A binder for this site on archaeal acetate–CoA ligase (ADP-forming) has to reconcile two kinds of chemistry. Hydrophobic side chains that favor burial lie beside charged residues and exposed backbone, which need new polar partners once their water is displaced. The binder here is a 125-residue nanobody, examined as a ranked series of variants. All structures and binding outcomes are predictions, with no experimental measurement behind them.

Target sequence: MTDEEAIQEIIESAREDERTELTEYESKQLLSAWEIPTTRTRLAGNKLEAVRAARIIKYPVVAKIASPEILHKSDVGGVKVGLASEIEVRHAFDDMIANAKAQYPDAETWGVTVQEFIPGGREVIIGVSQDPSFGPTLMFGIGGIWVEVLEDVSFRLPPISDEEARKMIQEIKGYPTLTGARGGSPADIDALSEILQKISQLAMEIDQISEIDLNPVFVLDEGEGAKAADARIILKEPKEDNEE

Starting nanobody: EVQLVESGGGLVQPGGSLRLSCAASRFTLDHYQNYWVRQAPGKGLEWVSEIYAGSSYTKYPDSVKGRFTISRDNAKNTLYLQMNSLRPEDTAVYYCAAEAVSDGISPFGRNPYYRGQGTLVTVSS

This is the structural model for those sequences.
């Protein structure tokens, strides 16, 4: 059961802020309300909350600066990955806040997100953009820093079926990396197909969304699922019209 | 501009050791995911180690686990790879790389990343 009321509240909150880009935290909340799996993510306004979040999620964790105004988190040291202890989480919190204030002294900060760390799996990329002629367009590709074919993507027009999602996955040149043909366990293609279908449906049903970018989505071993580890959602500009 | 410069490659006998260095300039190495990758003659790229952004968490594939150790000296902004018990199949050009996390999104683009020019390691008797 999707929670469209929660989605509309998130969109309305961004609109009240006069923003079109959702933060990663907001984006993951929106995706979760549509039953799309994401890495567990908790917002922490202070160090104590960050440590508590890390204990709940289980070490190791990822920490990221949470701000609607900071776009390039790595440049300001706003991402820490694989934090394995309370001491590391406390230091990461202080360092990220200090770096953000130094580079963006006027930026609003919400604190830090503490997130699930995914140590393995295949990385894929899932996107939605608006085509001027066809409307929402769904995109799928293999991710990872060392994939030499960066334009290895497939496209579909939403809505898509399970069969279409599977064909979309199979069409890319990198598909053998998902099947175990080059060694290793097969990826959970069933979970990946389900995510593609849910993103397809989301794009059709929530008209306010302009773009969705999931990079990476970790696809675990067969039967173990898939999760979006990062998410970016851009809203359409509000209409300026004479609604009756 | 941003640079990663590898050094320390060379010829070494099987069973020997070698330490690679990678000096980063114009960005803070600790803010990024850091990797060592290699490309053996006629083969594709293979990752051989990772140290994560802002932490000391490390990861290795089975092929090098127990023999290779990645480390980072944040004061010198330098990444290292200690390679022990070298084998002829470790012969490759070794590259260091750094990748941004949660920056920019595009199906046709990737997170910003930087890679050095590589240093050759030859393991031969």
């Amino acid at each position: 059961m999707t929670d469209e009321e929660a989605i509309q509240e998130i969109i309305e909150s961004a609109r009240e802020d006069e923003r079109t880009e959702l933060t990663e935290y907001e984006s993951k909340q929106l995706l979760s309300a549509w039953e799309i799996p994401t890495t567990r993510t908790r917002l922490a306004g202070n160090k104590l909350e960050a440590v508590r979040a890390a204990r709940i999620i289980k070490y190791p964790v990822v920490a990221k600066i949470a701000s609607p105004e900071i776009l390039h988190k790595s440049d300001v040291g706003g991402v820490k990955v694989g934090l394995a202890s309370e001491i590391e989480v406390r230091h990461a919190f202080d360092d990220m806040i200090a770096n953000a204030k130094a580079q963006y002294p006027d930026a609003e900060t919400w604190g830090v997100t503490v997130q699930e760390f995914i140590p393995g799996g295949r990385e894929v990329i899932i996107g939605v953009s608006q085509d001027p002629s066809f409307g929402p367009t769904l995109m799928f590709g293999i991710g990872g820093i060392w994939v030499e074919v960066l334009e290895d993507v497939s496209f579909r027009l939403p809505p898509i079926s399970d069969e279409e999602a599977r064909k979309m996955i199979q069409e890319i040149k990198g598909y053998p990396t998902l099947t175990g043909a080059r060694g290793g366990s097969p990826a959970d293609i069933d979970a990946l197909s389900e995510i593609l279908q849910k993103i397809s449906q989301l794009a059709m049903e929530i008209d306010q969304i302009s773009e969705i970018d999931l990079n990476p989505v970790f696809v675990l071993d067969e039967g173990e699922g898939a999760k979006a580890a990062d998410a970016r959602i851009i809203l359409k500009e509000p209409k300026e019209d004479n609604e009756e | 501009e941003v640079q990663l410069v590898e050094s320390g490659g060379g010829l070494v006998q099987p069973g020997g050791s070698l330490r690679l260095s990678c000096a980063a300039s114009r960005f803070t190495l600790d803010h990024y995911q850091n990797y060592w990758v290699r490309q053996a003659p006629g083969k594709g790229l293979e990752w051989v180690s990772e140290i994560y952004a802002g932490s000391s968490y490390t990861k290795y594939p089975d092929s090098v686990k127990g023999r290779f150790t990645i480390s980072r000296d944040n004061a010198k902004n330098t990444l290292y790879l200690q390679m022990n018990s070298l084998r002829p199949e470790d012969t490759a050009v070794y590259y260091c790389a750094a990748e941004a996390v949660s920056d920019g999104i595009s199906p046709f683009g990737r997170n910003p990343y930087y890679r050095g020019q590589g240093t050759l390691v030859t393991v031969s008797s």

Numbering runs sequentially along each chain and follows no antibody scheme. Each round modifies the running best, which is initially the starting nanobody.

The first round puts serine in place of Glu99, a CDR3 residue that rests against the target's Ile145. With serine in place, the target is predicted to be engaged far worse than by the running best. No reliable binding geometry emerges, so the cause is uncertain, although serine may be too short to support the loop against Ile145. Glu99 stays.

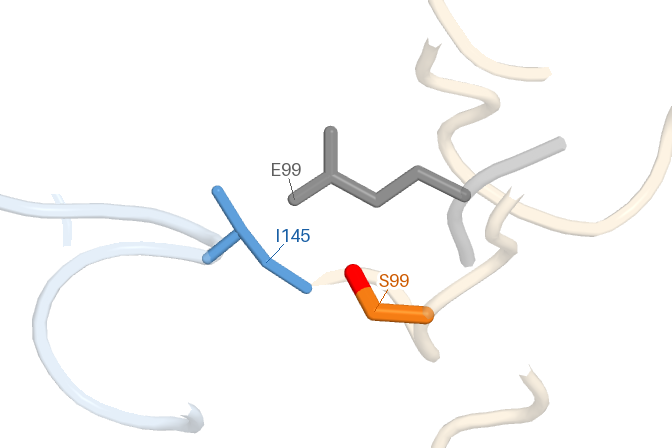
Serine (orange) in place of Glu99 (gray), with the target's Ile145 in blue. In every panel, a dashed line is a polar contact in that particular model; the discussion ignores those that don't recur across predictions.

Round two puts proline in place of CDR3 Gly104, which has no consistent contact with the target. Benchmarked against the running best, the proline variant ranks higher for predicted binding. The ring lies against the target's Asp213 and Arg232, and new hydrogen bonds join binder Asp103 to target Ser74 and the backbone of binder Gly109 to target Asn215. A residue with a side chain, less flexible than glycine, probably adds contact and helps position its neighbors. Pro104 is carried forward.

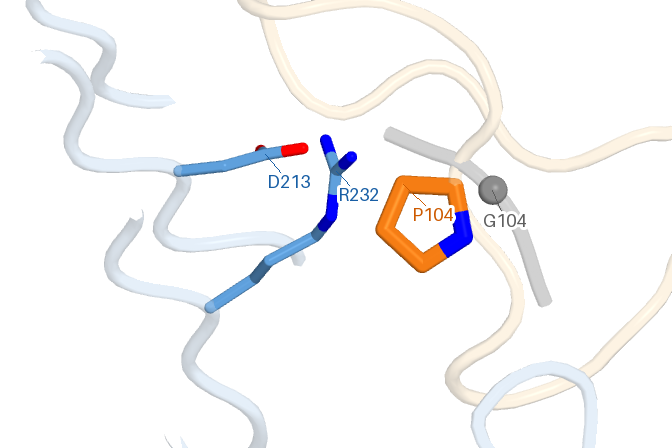
Proline in place of Gly104, with target Asp213 and Arg232.

Round three tests methionine in place of Tyr57, which lies in CDR2 against the target's Gly82 and Phe117. Carrying methionine, the binder is improved in modelled binding relative to the running best. Met57 keeps both contacts and also reaches target Pro60, suggesting that a flexible nonpolar chain fits this patch better than a flat ring. Elsewhere, binder Ala97 meets target Trp146, binder Tyr35 leaves target Ile145, and binder Asp103 approaches the like-charged target Asp75. The Gly109 hydrogen bond lapses, as does that from Asp103 to the side chain of target Ser74. Met57 is carried forward.

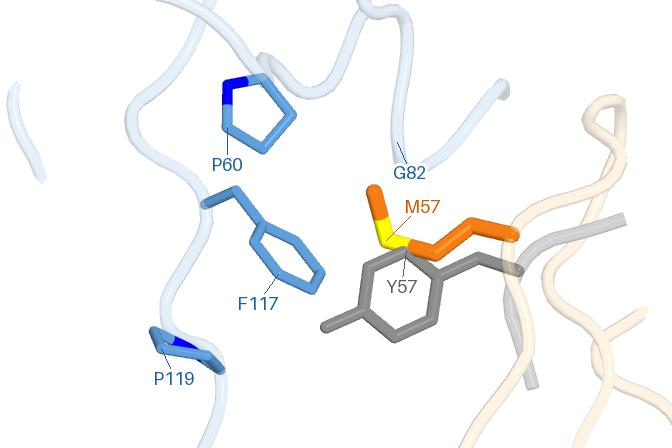
Methionine in place of Tyr57, with target Pro60, Gly82, Phe117 and Pro119.

Round four puts isoleucine in place of Glu99, still in contact with target Ile145. In silico, this replacement should sharply lower affinity for the target. The variant cannot be placed with confidence. Hydrophobicity alone is apparently insufficient beside Ile145, and the loop may depend on glutamate's shape or charge. Glu99 is kept.

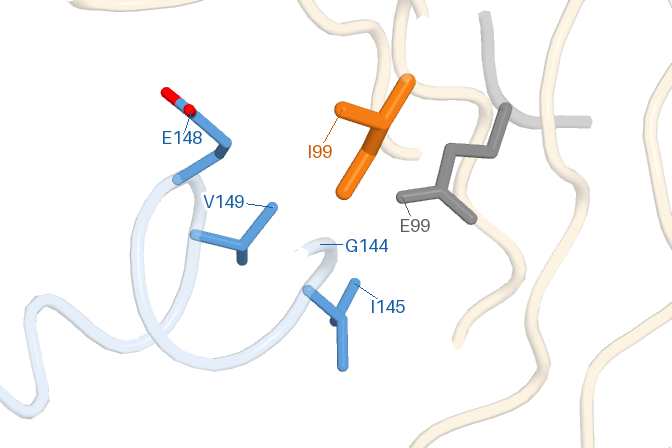
Isoleucine in place of Glu99, with target Gly144, Ile145, Glu148 and Val149.

Round five tries glycine in place of CDR3 Ser102, which hydrogen-bonds to the target's Lys64 and Asp230. In predicted binding, the variant is roughly indistinguishable from the running best. Glycine bonds to Asp230 through its backbone, and binder Gly109 regains its bond to target Asn215, which may offset the missing hydroxyl. Ser102 remains.

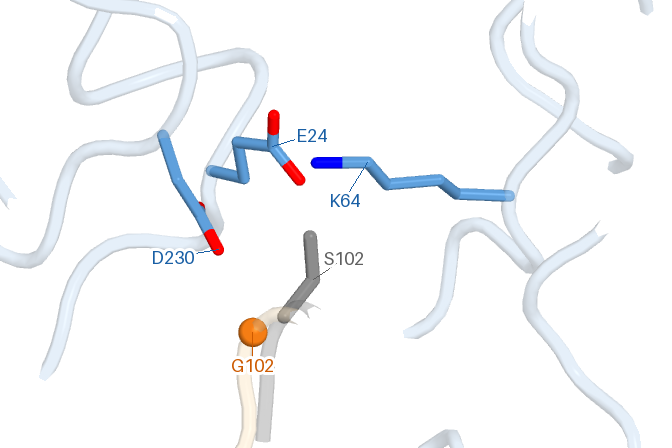
Glycine in place of Ser102, with target Glu24, Lys64 and Asp230.

Round six introduces tyrosine in place of Glu99, next to target Ile145. With tyrosine present, the computed engagement of the target is far poorer than for the running best. Again no dependable complex forms. Small, branched and aromatic replacements all fare badly, which implies a specific role for glutamate that its contact with Ile145 does not explain. Glu99 is retained.

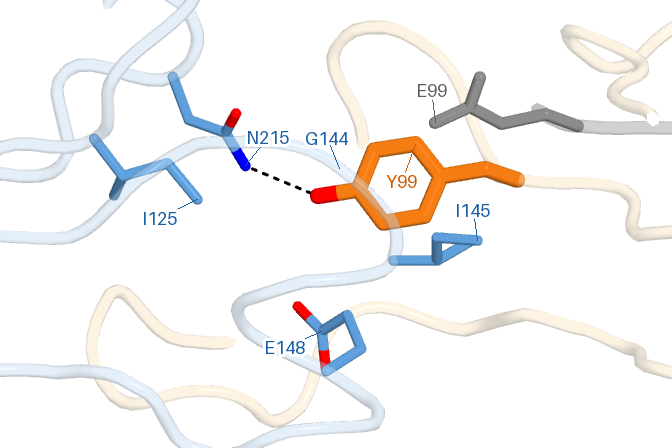
Tyrosine in place of Glu99, with target Ile125, Gly144, Ile145, Glu148 and Asn215.

Round seven puts asparagine in place of CDR3 Ile105, which sits against target Asn215. Compared with the running best, this variant ranks far lower for predicted binding. The nanobody adopts a different pose, with Asn105 against target Val81. Isoleucine's nonpolar bulk may help hold CDR3 in its original arrangement, and Ile105 stays.

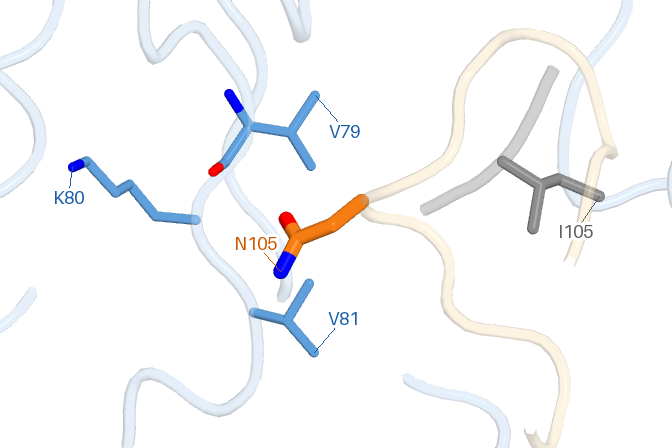
Asparagine in place of Ile105, with the old binder laid onto the new pose beside target Val79, Lys80 and Val81.

Round eight tests tryptophan in place of Asp30 in CDR1. This aspartate forms a salt bridge with target Lys80 in the starting design but only grazes it in the running best. Carrying tryptophan, the binder is impaired in modelled binding, although Trp30 hydrogen-bonds to the backbone of target Val81 and binder Asp103 regains a bond to target Ser74. These gains may not repay the removal of a negative charge near Lys80 or the cost of accommodating a large ring. Asp30 is kept.

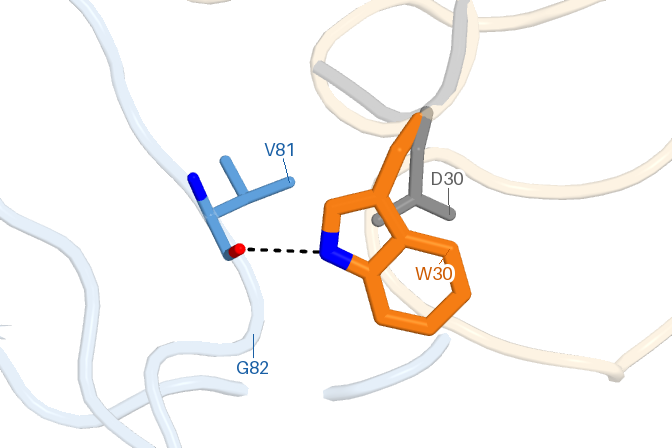
Tryptophan in place of Asp30, with the old binder laid onto the new pose beside target Val81 and Gly82.

Round nine puts leucine in place of CDR2 Lys59, which hydrogen-bonds to the backbone of target Pro119. By computation, this replacement should greatly reduce affinity. Leu59 finds no lasting partner. In CDR1, His31 loses its bond to the backbone of target Gly77 and Tyr32 leaves target Ser74, while binder Pro107 newly touches target Glu211. Leucine's side chain cannot donate a hydrogen bond, and losing that anchor plausibly loosens contacts further away. Lys59 remains.

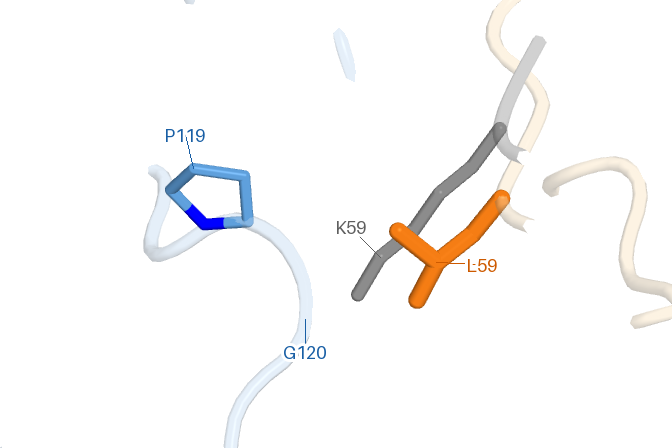
Leucine in place of Lys59, with target Pro119 and Gly120.

Round ten tries tryptophan in place of CDR3 Arg110, which lies against target Leu150. The prediction is for much looser binding than that of the running best, with no well-defined pose. Arginine offers a flexible hydrocarbon stem and a charged tip, a combination that a rigid indole probably cannot imitate. Arg110 stays.

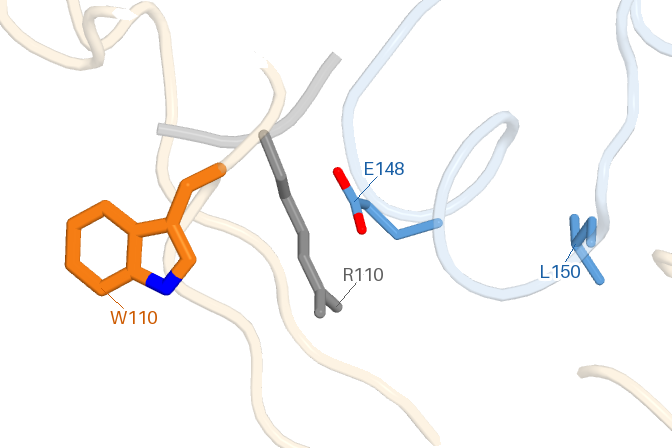
Tryptophan in place of Arg110, with target Glu148 and Leu150.

Round eleven introduces aspartate in place of CDR3 Tyr113, another neighbor of target Ile145. With aspartate in place, the target is expected to be engaged far worse than by the running best. Asp113 makes no stable contact, and a new one between binder Pro107 and target Met139 does not compensate. A short carboxylate is presumably a poor substitute for an aromatic ring beside isoleucine. Tyr113 is retained.

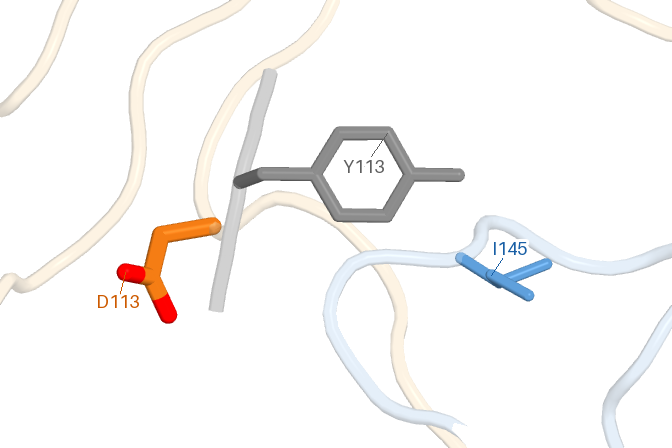
Aspartate in place of Tyr113, with target Ile145.

Round twelve puts asparagine in place of CDR2 Gly54, which lightly brushes the target's Lys80 and Leu83. Set against the running best, the variant ranks far lower for computed binding, and its placement is unreliable. The flanking binder residues Ala53 and Ser55 normally bond to the backbone of target Val81, so this close approach may need glycine's small size or backbone freedom. Gly54 is kept.

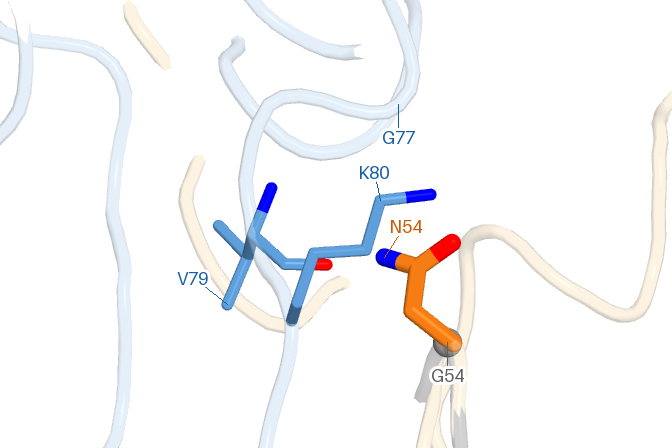
Asparagine in place of Gly54, with the variant laid onto the earlier pose beside target Gly77, Val79 and Lys80.

Round thirteen tests histidine in place of CDR1 Tyr35, which contacts target Trp146. Carrying histidine, the binder is essentially unchanged in predicted binding relative to the running best. His35 still meets Trp146, while binder Gly109 bonds to target Asn215 and binder Arg110 touches target Val147. Either aromatic ring seems adequate here, and Tyr35 remains.

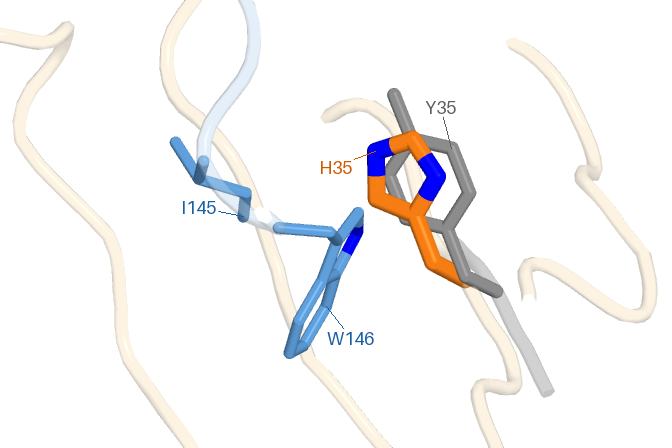
Histidine in place of Tyr35, with target Ile145 and Trp146.

Round fourteen puts glycine in place of CDR3 Ser106, which has only marginal contact with target Asp213. In silico, this replacement should raise affinity for the target. Gly106 has no persistent contact of its own, but binder Ser102 now rests against target Lys73 and binder Gly109 bonds to target Asn215, while binder Tyr35 and Ala97 leave target Trp146. The benefit is probably indirect, with glycine letting the loop settle more favorably. Gly106 is carried forward.

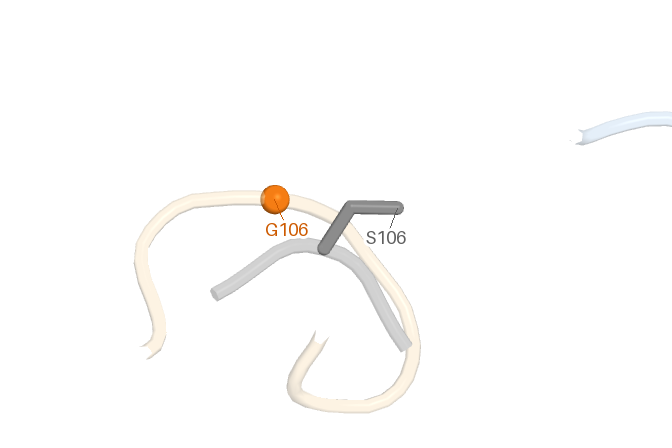
Glycine in place of Ser106, with no target residue close enough to be drawn.

Round fifteen tries asparagine in place of Lys59, the hydrogen-bond donor to the backbone of target Pro119. The variant is expected to bind far more loosely than the running best, and it yields no trustworthy pose. Asparagine can donate a hydrogen bond but is short and neutral. Together with the leucine result, this suggests that lysine's reach, its charge or both are needed. Lys59 stays.

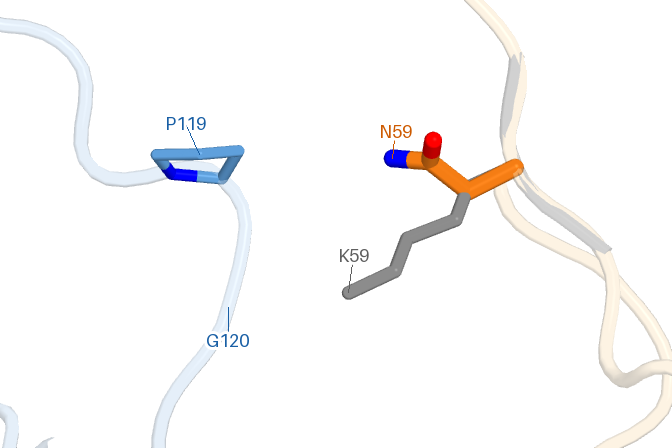
Asparagine in place of Lys59, with the variant laid onto the earlier pose beside target Pro119 and Gly120.

Round sixteen puts serine in place of Pro104, which now leans on target Arg232. With serine in place, the target is predicted to be engaged about as well as by the running best. Ser104 hydrogen-bonds to target Asp213, and binder Asp103 gains a bond to target Ser74 while moving clear of target Asp75. Binder Pro107 and Phe108 meet target Glu211 and Ile126, respectively. Proline's ring thus appears dispensable when a small polar side chain supplies a contact instead. Pro104 is retained.

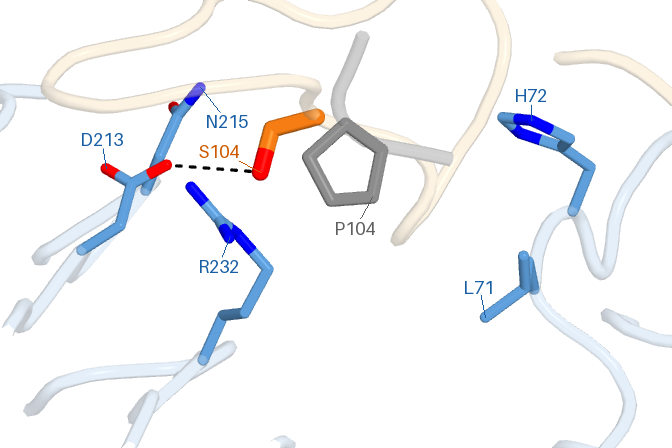
Serine in place of Pro104, with target Leu71, His72, Asp213, Asn215 and Arg232.

Round seventeen introduces phenylalanine in place of CDR3 Asn111, which just reaches target Asn215. Benchmarked against the running best, this variant ranks far lower for modelled binding. The ring presses against the target's Asn215 and Pro216, and the pose shifts. Binder Ser102 loses its contacts with target Lys64 and Lys73, although binder Asp103 also moves away from the like charge of target Asp75. The added bulk likely gains local contact by displacing the rest of the loop. Asn111 is kept.

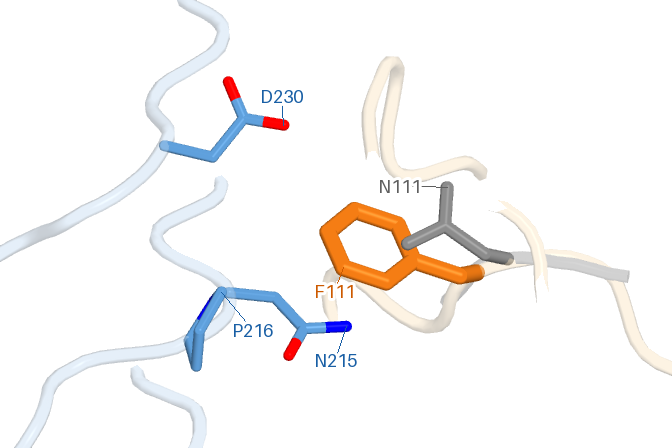
Phenylalanine in place of Asn111, with target Asn215, Pro216 and Asp230.

The best design overall carries methionine in place of Tyr57, proline in place of Gly104 and glycine in place of Ser106. It ranks far above the starting nanobody for predicted binding, and its interface is modelled with confidence.

Final nanobody: EVQLVESGGGLVQPGGSLRLSCAASRFTLDHYQNYWVRQAPGKGLEWVSEIYAGSSMTKYPDSVKGRFTISRDNAKNTLYLQMNSLRPEDTAVYYCAAEAVSDPIGPFGRNPYYRGQGTLVTVSS

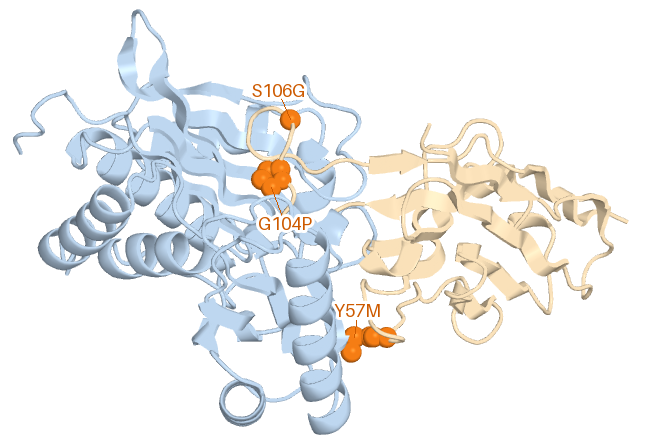
The whole final complex, with the target in pale blue, the binder in pale orange and the side chains that differ from the start as orange spheres.

The predictions favor a binder that satisfies the target's exposed backbone through CDR1 and CDR2. His31 bonds to target Ser74 and Gly77, Ala53 and Ser55 to target Val81, and the long, charged Lys59 to target Pro119. Binder Tyr32 adds a bond to target Asp75. Nonpolar cover comes from the aromatic Tyr52 over target Val81 and Phe117, and from the flexible Met57 across target Pro60, Gly82 and Phe117.

In CDR3, the predictions favor proline or serine at 104, near target Asp213 and Arg232, and glycine at 106. Binder Val101, Ser102, Asp103 and Gly109 supply hydrogen bonds, while the ring of Phe108 and the long chain of Arg110 together cover target Ile125, Met139 and Leu150. Glycine at 102 and histidine at CDR1 position 35 are tolerated. Binder Glu99, Ile105 and Tyr113 appear worth preserving, even though they are not among the steady contacts of the final complex.

The replacements that the predictions disfavor add bulk at binder positions 30, 54 or 111, put a short polar side chain at 105 or 113, or remove the charge at 59, 99 or 110. A new contact appears to be of little use when it costs the existing fit of the loops.